Scientist: The target is a Mycobacteroides salmoniphilum protein of the polyketide cyclase/dehydrase and lipid transport family. Its sequence is: MAEIVWHFEHPRMAVWEATLNADRWPLRTDGFSPVEGAIFTSGPFPALGGEYLGRLDCNVSTLRPHELCVFDVSVPRHTGSPSQWEIHTEWSDHAGGTQAITKIRGARPDSDSDRLLMDMLGSVIRWMYGHIDEDLGEPTAAPSNKR

Our starting 70-residue minibinder is: HANLYIIPLKDGSVLLIVDGEEPRPEDFEKLIKVLKKYIKEVEDPEDKKILKETLEAVKEMKKEAEEALQ

Predicted complex (target, then binder):
Amino acid sequence: MAEIVWHFEHPRMAVWEATLNADRWPLRTDGFSPVEGAIFTSGPFPALGGEYLGRLDCNVSTLRPHELCVFDVSVPRHTGSPSQWEIHTEWSDHAGGTQAITKIRGARPDSDSDRLLMDMLGSVIRWMYGHIDEDLGEPTAAPSNKR
Amino acid sequence: HANLYIIPLKDGSVLLIVDGEEPRPEDFEKLIKVLKKYIKEVEDPEDKKILKETLEAVKEMKKEAEEALQ
């Protein structure tokens, strides 16, 4: 399991809406909407070799607005059944801002392919959170000279 | 060493994600090998084009990493 904890200096509704907006996601994504039961796909992932095709087949299995989003993630293989993963995100109020906690489950303990996939997903999520944080919190001052 | 991920962005640029220490040339070479294999296996012509452009960007990053180790 991997766990990502991110703190935003923004209200929970704004963070939730920014996070569940596929236009902000770095991966090419098709079909996403923030609705329980929505089906979507993401890919390609060039870092996924060998066992996996580099596509995620996803559905929104649980959605509680501004609080919880759970994706069931099916990861196709070159041979055999797809691998089953879960991406679970909770948002909560914290010190005048928002804490987001994302957990990635599904990796087999002895699988190098699964560890690589889990690490890639975690890195993508951290990058996305950093991007959202900058986009939401950008001051009116000129950031390029002060960053 | 580092785990490297390269993500083709929707606008045609690429994002390098570094997990670990400063990337070395062998980290990029490992990524190049994965990319070459994936390009051969992908059926969608637009995905192939995107991945080929990504491969060239990673080759440049490897060259820069080789120079940085001098």

Where does it sit?

Colleague: Against a helical stretch of the target that includes L116, M120, V124 and W127, and loops carrying W25 to R28 and P44 to L48. Every structure and binding call here is computed, not measured.

Scientist: In the binder's first helix, L35 rests on target P46, while K37 has no lasting contact. What do L35→W and K37→S do to affinity?

Colleague: They probably lower it, by prediction. No reliable pose emerges. Tryptophan may crowd P46, but the two changes can't be separated.

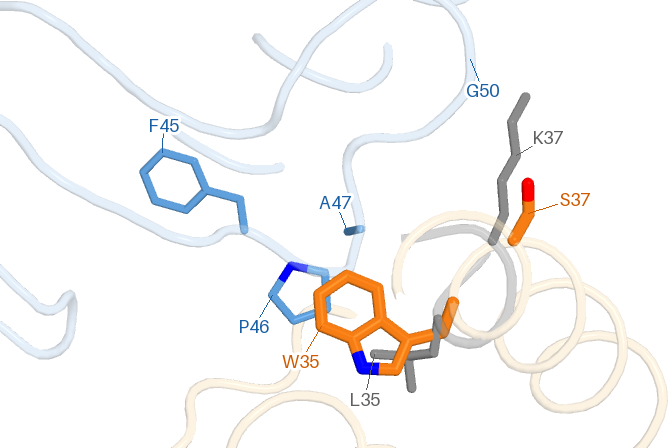
L35→W and K37→S overlaid on the earlier pose near target F45, P46 and A47, with old side chains gray, new ones orange and target residues blue. Here and below, any dashes link polar atoms that lie close in one sampled model; the description keeps to bonds found in a majority of the models.

Scientist: Binder L4, in the first strand, only grazes target A47. What's the verdict on L4→W?

Colleague: Unfavorable: weaker predicted binding, with no dependable placement. So slight a contact explains little; perhaps the bulky ring disturbs the binder's own packing.

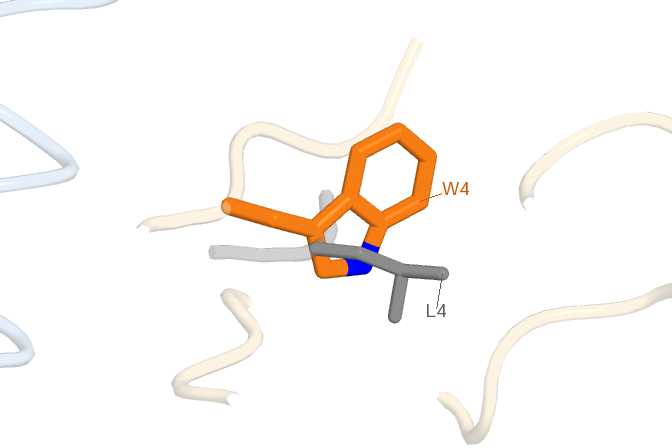
L4→W overlaid on the earlier pose, with no target residue close enough to draw.

Scientist: The binder's loop residue K10 hydrogen-bonds to target A22's backbone, and its second-strand I17 lies against target S123 and V124. Is K10→R with I17→A a help, a hindrance, or neither?

Colleague: A predicted hindrance, and the pose is uncertain. Alanine likely gives up hydrophobic packing, though arginine could share the blame.

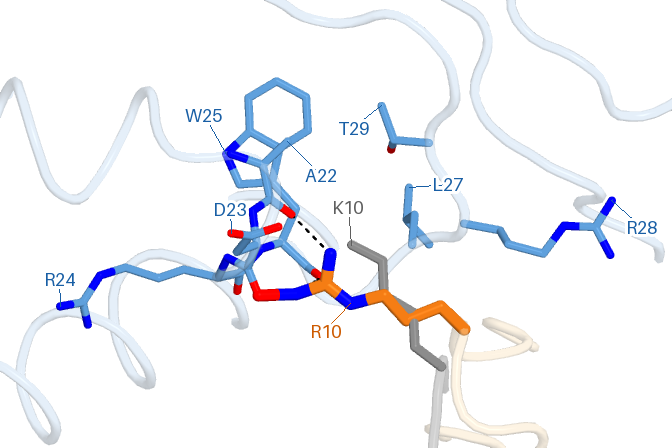
K10→R near target A22, D23, W25 and L27.

Scientist: First-helix V34 brushes target P46, A47 and G49. Would V34→Y count as affinity-maturing?

Colleague: No, it erodes predicted affinity. The mutant has no convincing pose, possibly because tyrosine is too large to fit beside that loop.

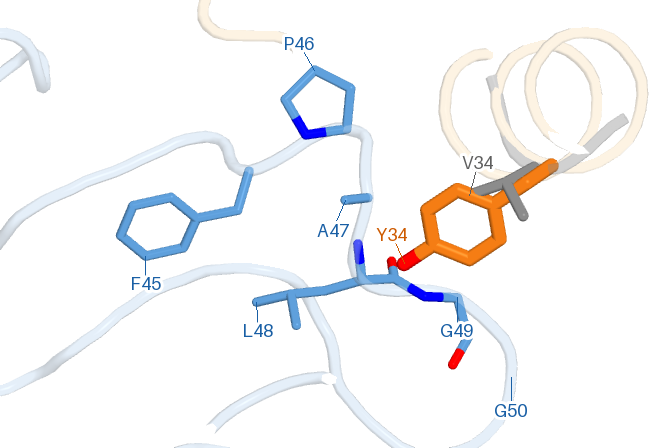
V34→Y overlaid on the earlier pose beside target F45 through G50.

Scientist: First-strand Y5 contacts target A47, L116 and M120, and second-helix I50 skims target R28. Are Y5→R and I50→L harmful or helpful?

Colleague: Neither; the prediction is roughly neutral, so the start remains the incumbent. R5 keeps L116, L50 meets target P44, and binder K10 adds contacts with target D23 and L27. Gains may offset losses.

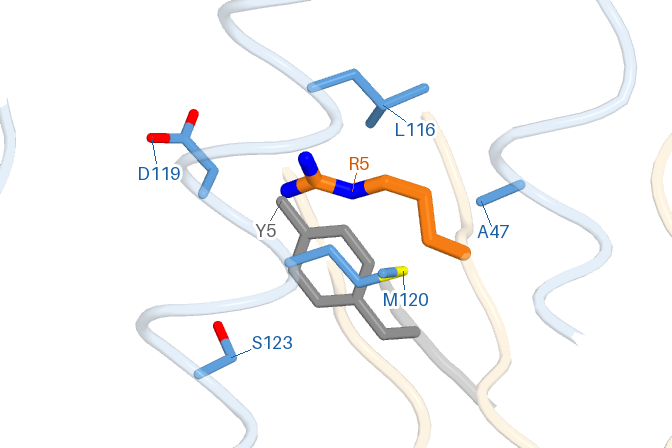
Y5→R near target A47, L116, D119 and M120.

Scientist: First-strand I6 leans on target P46, and binder K37 has no regular partner. What do I6→M and K37→Q do to affinity?

Colleague: They lower it in the model, leaving no trustworthy pose. Branched isoleucine may brace the strand better than flexible methionine, but neither change is tested alone.

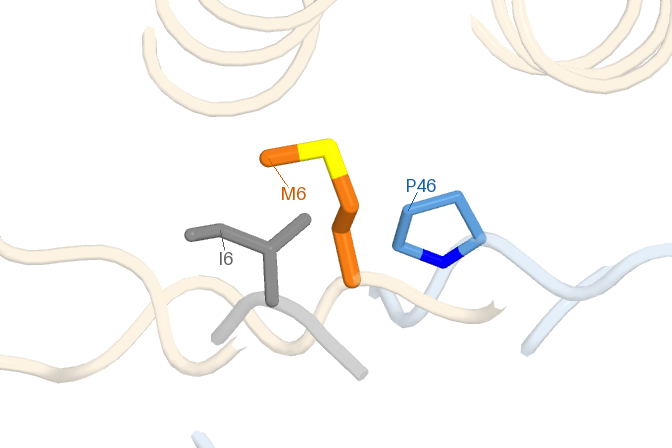
I6→M beside target P46.

Scientist: Binder K10 bonds to target A22's backbone, and first-helix E41 just reaches target H78. What's the verdict on K10→M with E41→N?

Colleague: Very unfavorable: much weaker predicted binding, without a settled pose. Methionine cannot donate lysine's hydrogen bond to a backbone carbonyl, a plausible cause, although N41 may contribute.

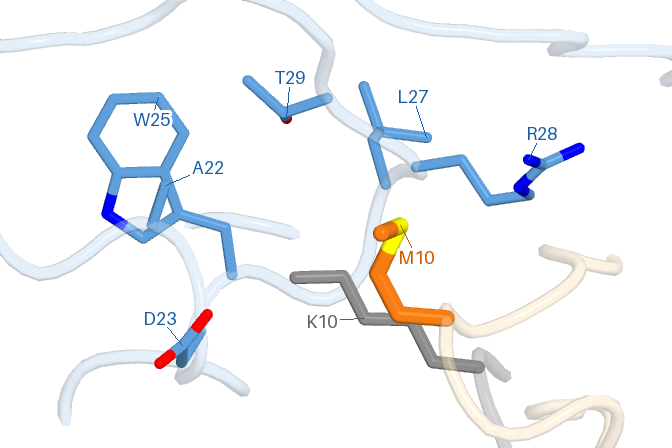
K10→M near target A22, D23, W25 and L27.

Scientist: First-helix L35 and Y38 both touch target P46; Y38 also contacts target L53 and hydrogen-bonds to its backbone. Are L35→Y and Y38→L a help, a hindrance, or neither?

Colleague: A hindrance, as computed. With no reliable placement, I can only suggest that tyrosine crowds position 35, as tryptophan may. The part played by L38 is unresolved.

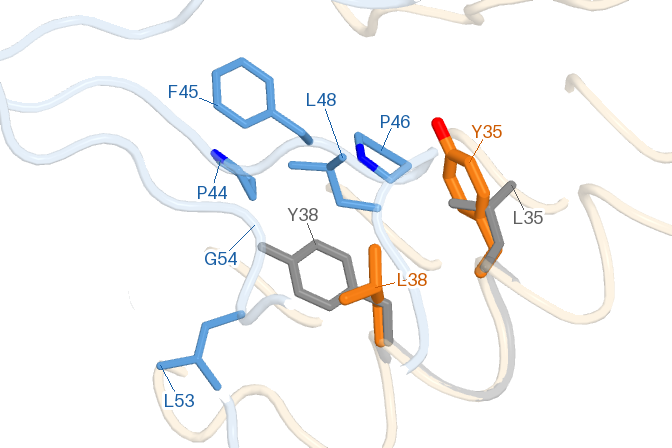
L35→Y and Y38→L overlaid on the earlier pose near target P44, P46 and L53.

Scientist: First-strand I7 touches target V124, and second-strand L15 touches target W127. Would I7→F with L15→K be affinity-maturing?

Colleague: Yes, predicted affinity rises, and this mutant becomes the incumbent. F7 reaches target L27, F45, M120 and V124, while K15 stays against W127. Binder L9 gains a backbone hydrogen bond to target R28, and binder D47 a salt bridge to target R55. The ring plausibly fills a hydrophobic hollow, though credit belongs to the pair.

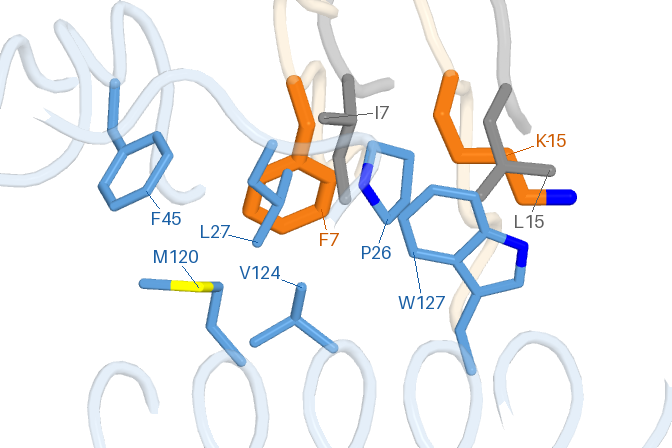
I7→F and L15→K among target L27, F45, M120, V124 and W127.

Scientist: First-helix L31 grazes target A47. Second-helix D47 rests on target P44 and forms that bridge to R55. Are L31→F and D47→E harmful or helpful?

Colleague: Helpful, the prediction says, and both carry forward. F31 covers target P46 and A47, while E47 loses the bridge and hardly reaches P44. Binder F7 trades target M120 for W127, and binder P8 gains target R28 and P44. The binder may be settling into a better fit.

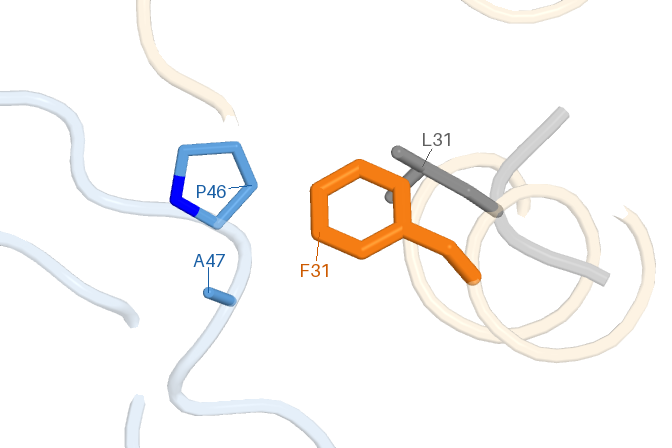
L31→F beside target P46 and A47.

Scientist: With binder E47 only brushing target P44, what does reverting it, E47→D, do to affinity?

Colleague: It lowers predicted affinity, so E47 stays. The bridge to target R55 returns, but binder F7 and P8 lose their new contacts. Glutamate itself therefore contributes, perhaps by permitting packing that outweighs the salt bridge.

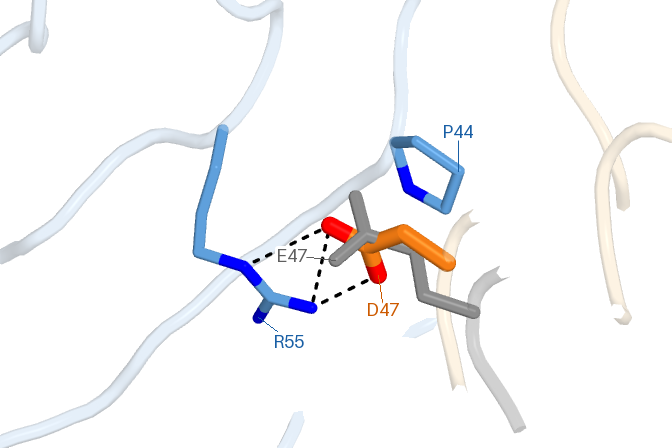
E47→D near target P44 and R55.

Scientist: First-strand L9 lies against target P26 and W127, its backbone bonded to target R28. What's the verdict on L9→Y?

Colleague: Strongly unfavorable: far weaker modelled binding. No credible pose appears, suggesting that this space accepts leucine but not a longer, rigid ring.

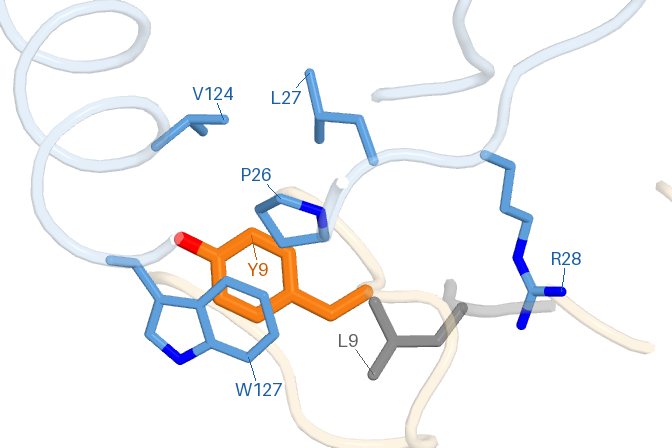
L9→Y near target P26, R28 and W127.

Scientist: Second-strand L16 makes no consistent target contact. Is L16→F a help, a hindrance, or neither?

Colleague: A large predicted hindrance. F16 also lacks a steady partner, yet binder L9 loses its bond to target R28, and binder I17 and E41 lose packing against target W127 and H78, respectively. Extra bulk may distort the binder from within.

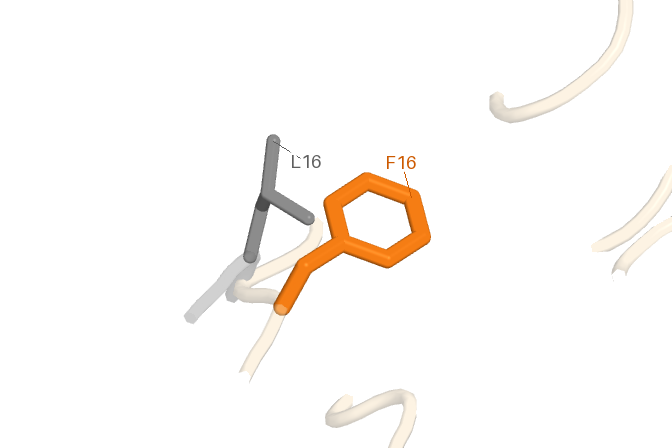
L16→F with the old binder overlaid on the new pose and no target residue close enough to draw.

Scientist: Binder F31 covers target P46 and A47. Would F31→K mature affinity?

Colleague: No, computed affinity falls. K31 merely skims target L48, and binder F7 and P8 shift their contacts much as in the D47 reversion. A flat, nonpolar ring probably suits proline and alanine better than a charged chain does.

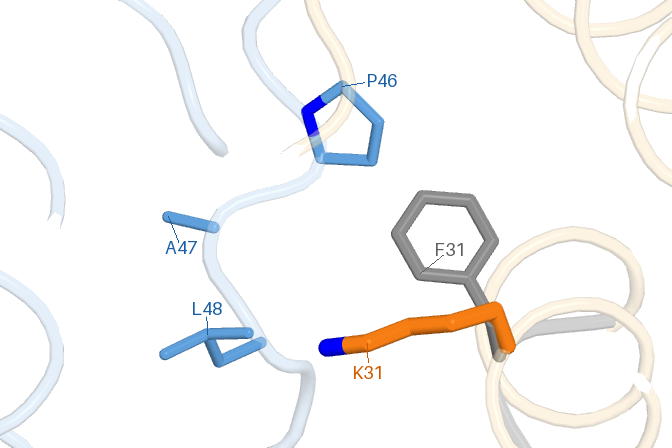
F31→K near target P46, A47 and L48.

Scientist: Binder E41 now touches and hydrogen-bonds to target H78, and binder I50 rests on target R28. Are E41→K and I50→F harmful or helpful?

Colleague: Very harmful in the prediction, with no secure pose, so the incumbent stands. Charge reversal could spoil the histidine contact, or phenylalanine could crowd R28; this mutant can't distinguish them.

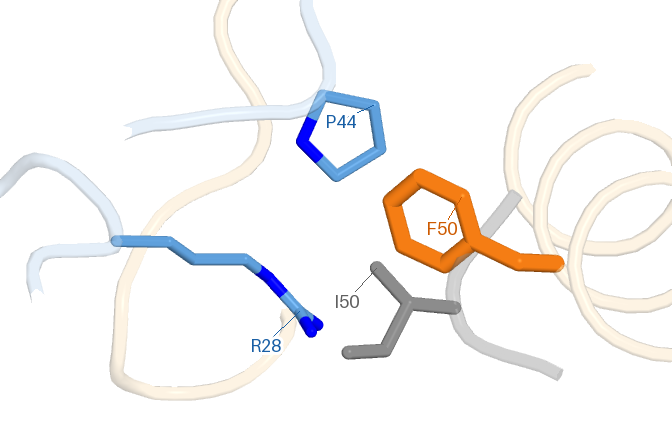
I50→F near target R28 and P44.

Scientist: Binder Y38 still contacts target P46 and L53, bonding to the latter's backbone. What does Y38→T do to affinity?

Colleague: It raises predicted affinity greatly, making this the incumbent. T38 only grazes target L53 and H78, binder V34 settles onto target A47, and binder L9 loses its bond to target R28. These contacts don't explain so large a gain. Removing the ring may ease the helix's approach; if leucine offers similar relief, the accompanying Y35 may mask it.

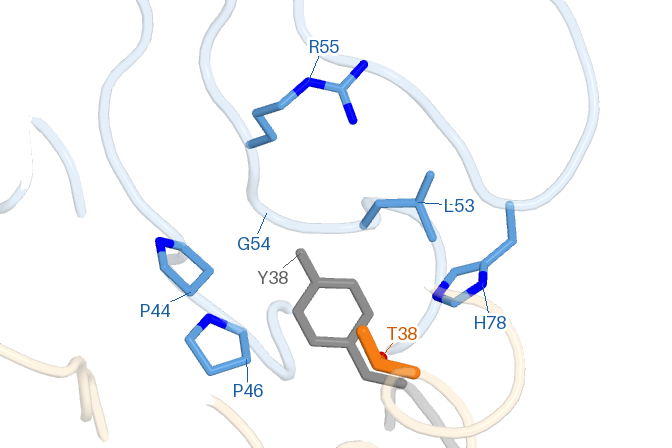
Y38→T near target P46, L53 and H78.

Scientist: Which design is best overall?

Colleague: That one, carrying I7→F, L15→K, L31→F, Y38→T and D47→E. Its interface is confidently modelled, and it is predicted to bind far better than the start. Its sequence is: HANLYIFPLKDGSVKLIVDGEEPRPEDFEKFIKVLKKTIKEVEDPEEKKILKETLEAVKEMKKEAEEALQ

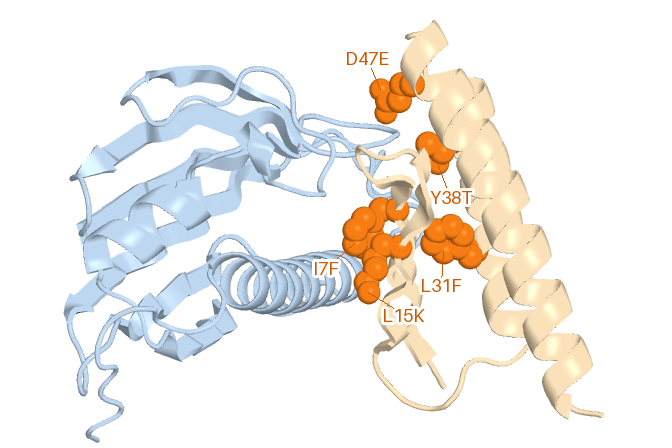
The final complex, with the target pale blue, the binder pale orange and side chains that differ from the start as orange spheres.

Scientist: So what does this target want from a binder?

Colleague: The predictions favor a largely hydrophobic interface. On the binder's strands, that means aromatic F7 against target L27, F45, V124 and W127, with aliphatic L9 and I17, and the chain of K15, also meeting W127. Binder Y5 lies along the target helix around L116 and M120, though that position seems more tolerant. In the binder's loop, K10 supplies hydrogen bonds to the backbone of target A22, D23 and W25.

On the binder's helices, they favor aromatic F31 and moderately sized aliphatic V34, L35, I50 and L51 around target P44 to A47. They also favor a small threonine at binder position 38, glutamate over aspartate at 47, and probably keeping E41 beside target H78.

They disfavor aromatic bulk at binder positions 4, 9, 16 and 34, and lysine at 31. Paired changes also caution against rings at 35 or 50, replacing K10, or trimming I17. Here, the predictions seem to favor overall fit above any single salt bridge or hydrogen bond.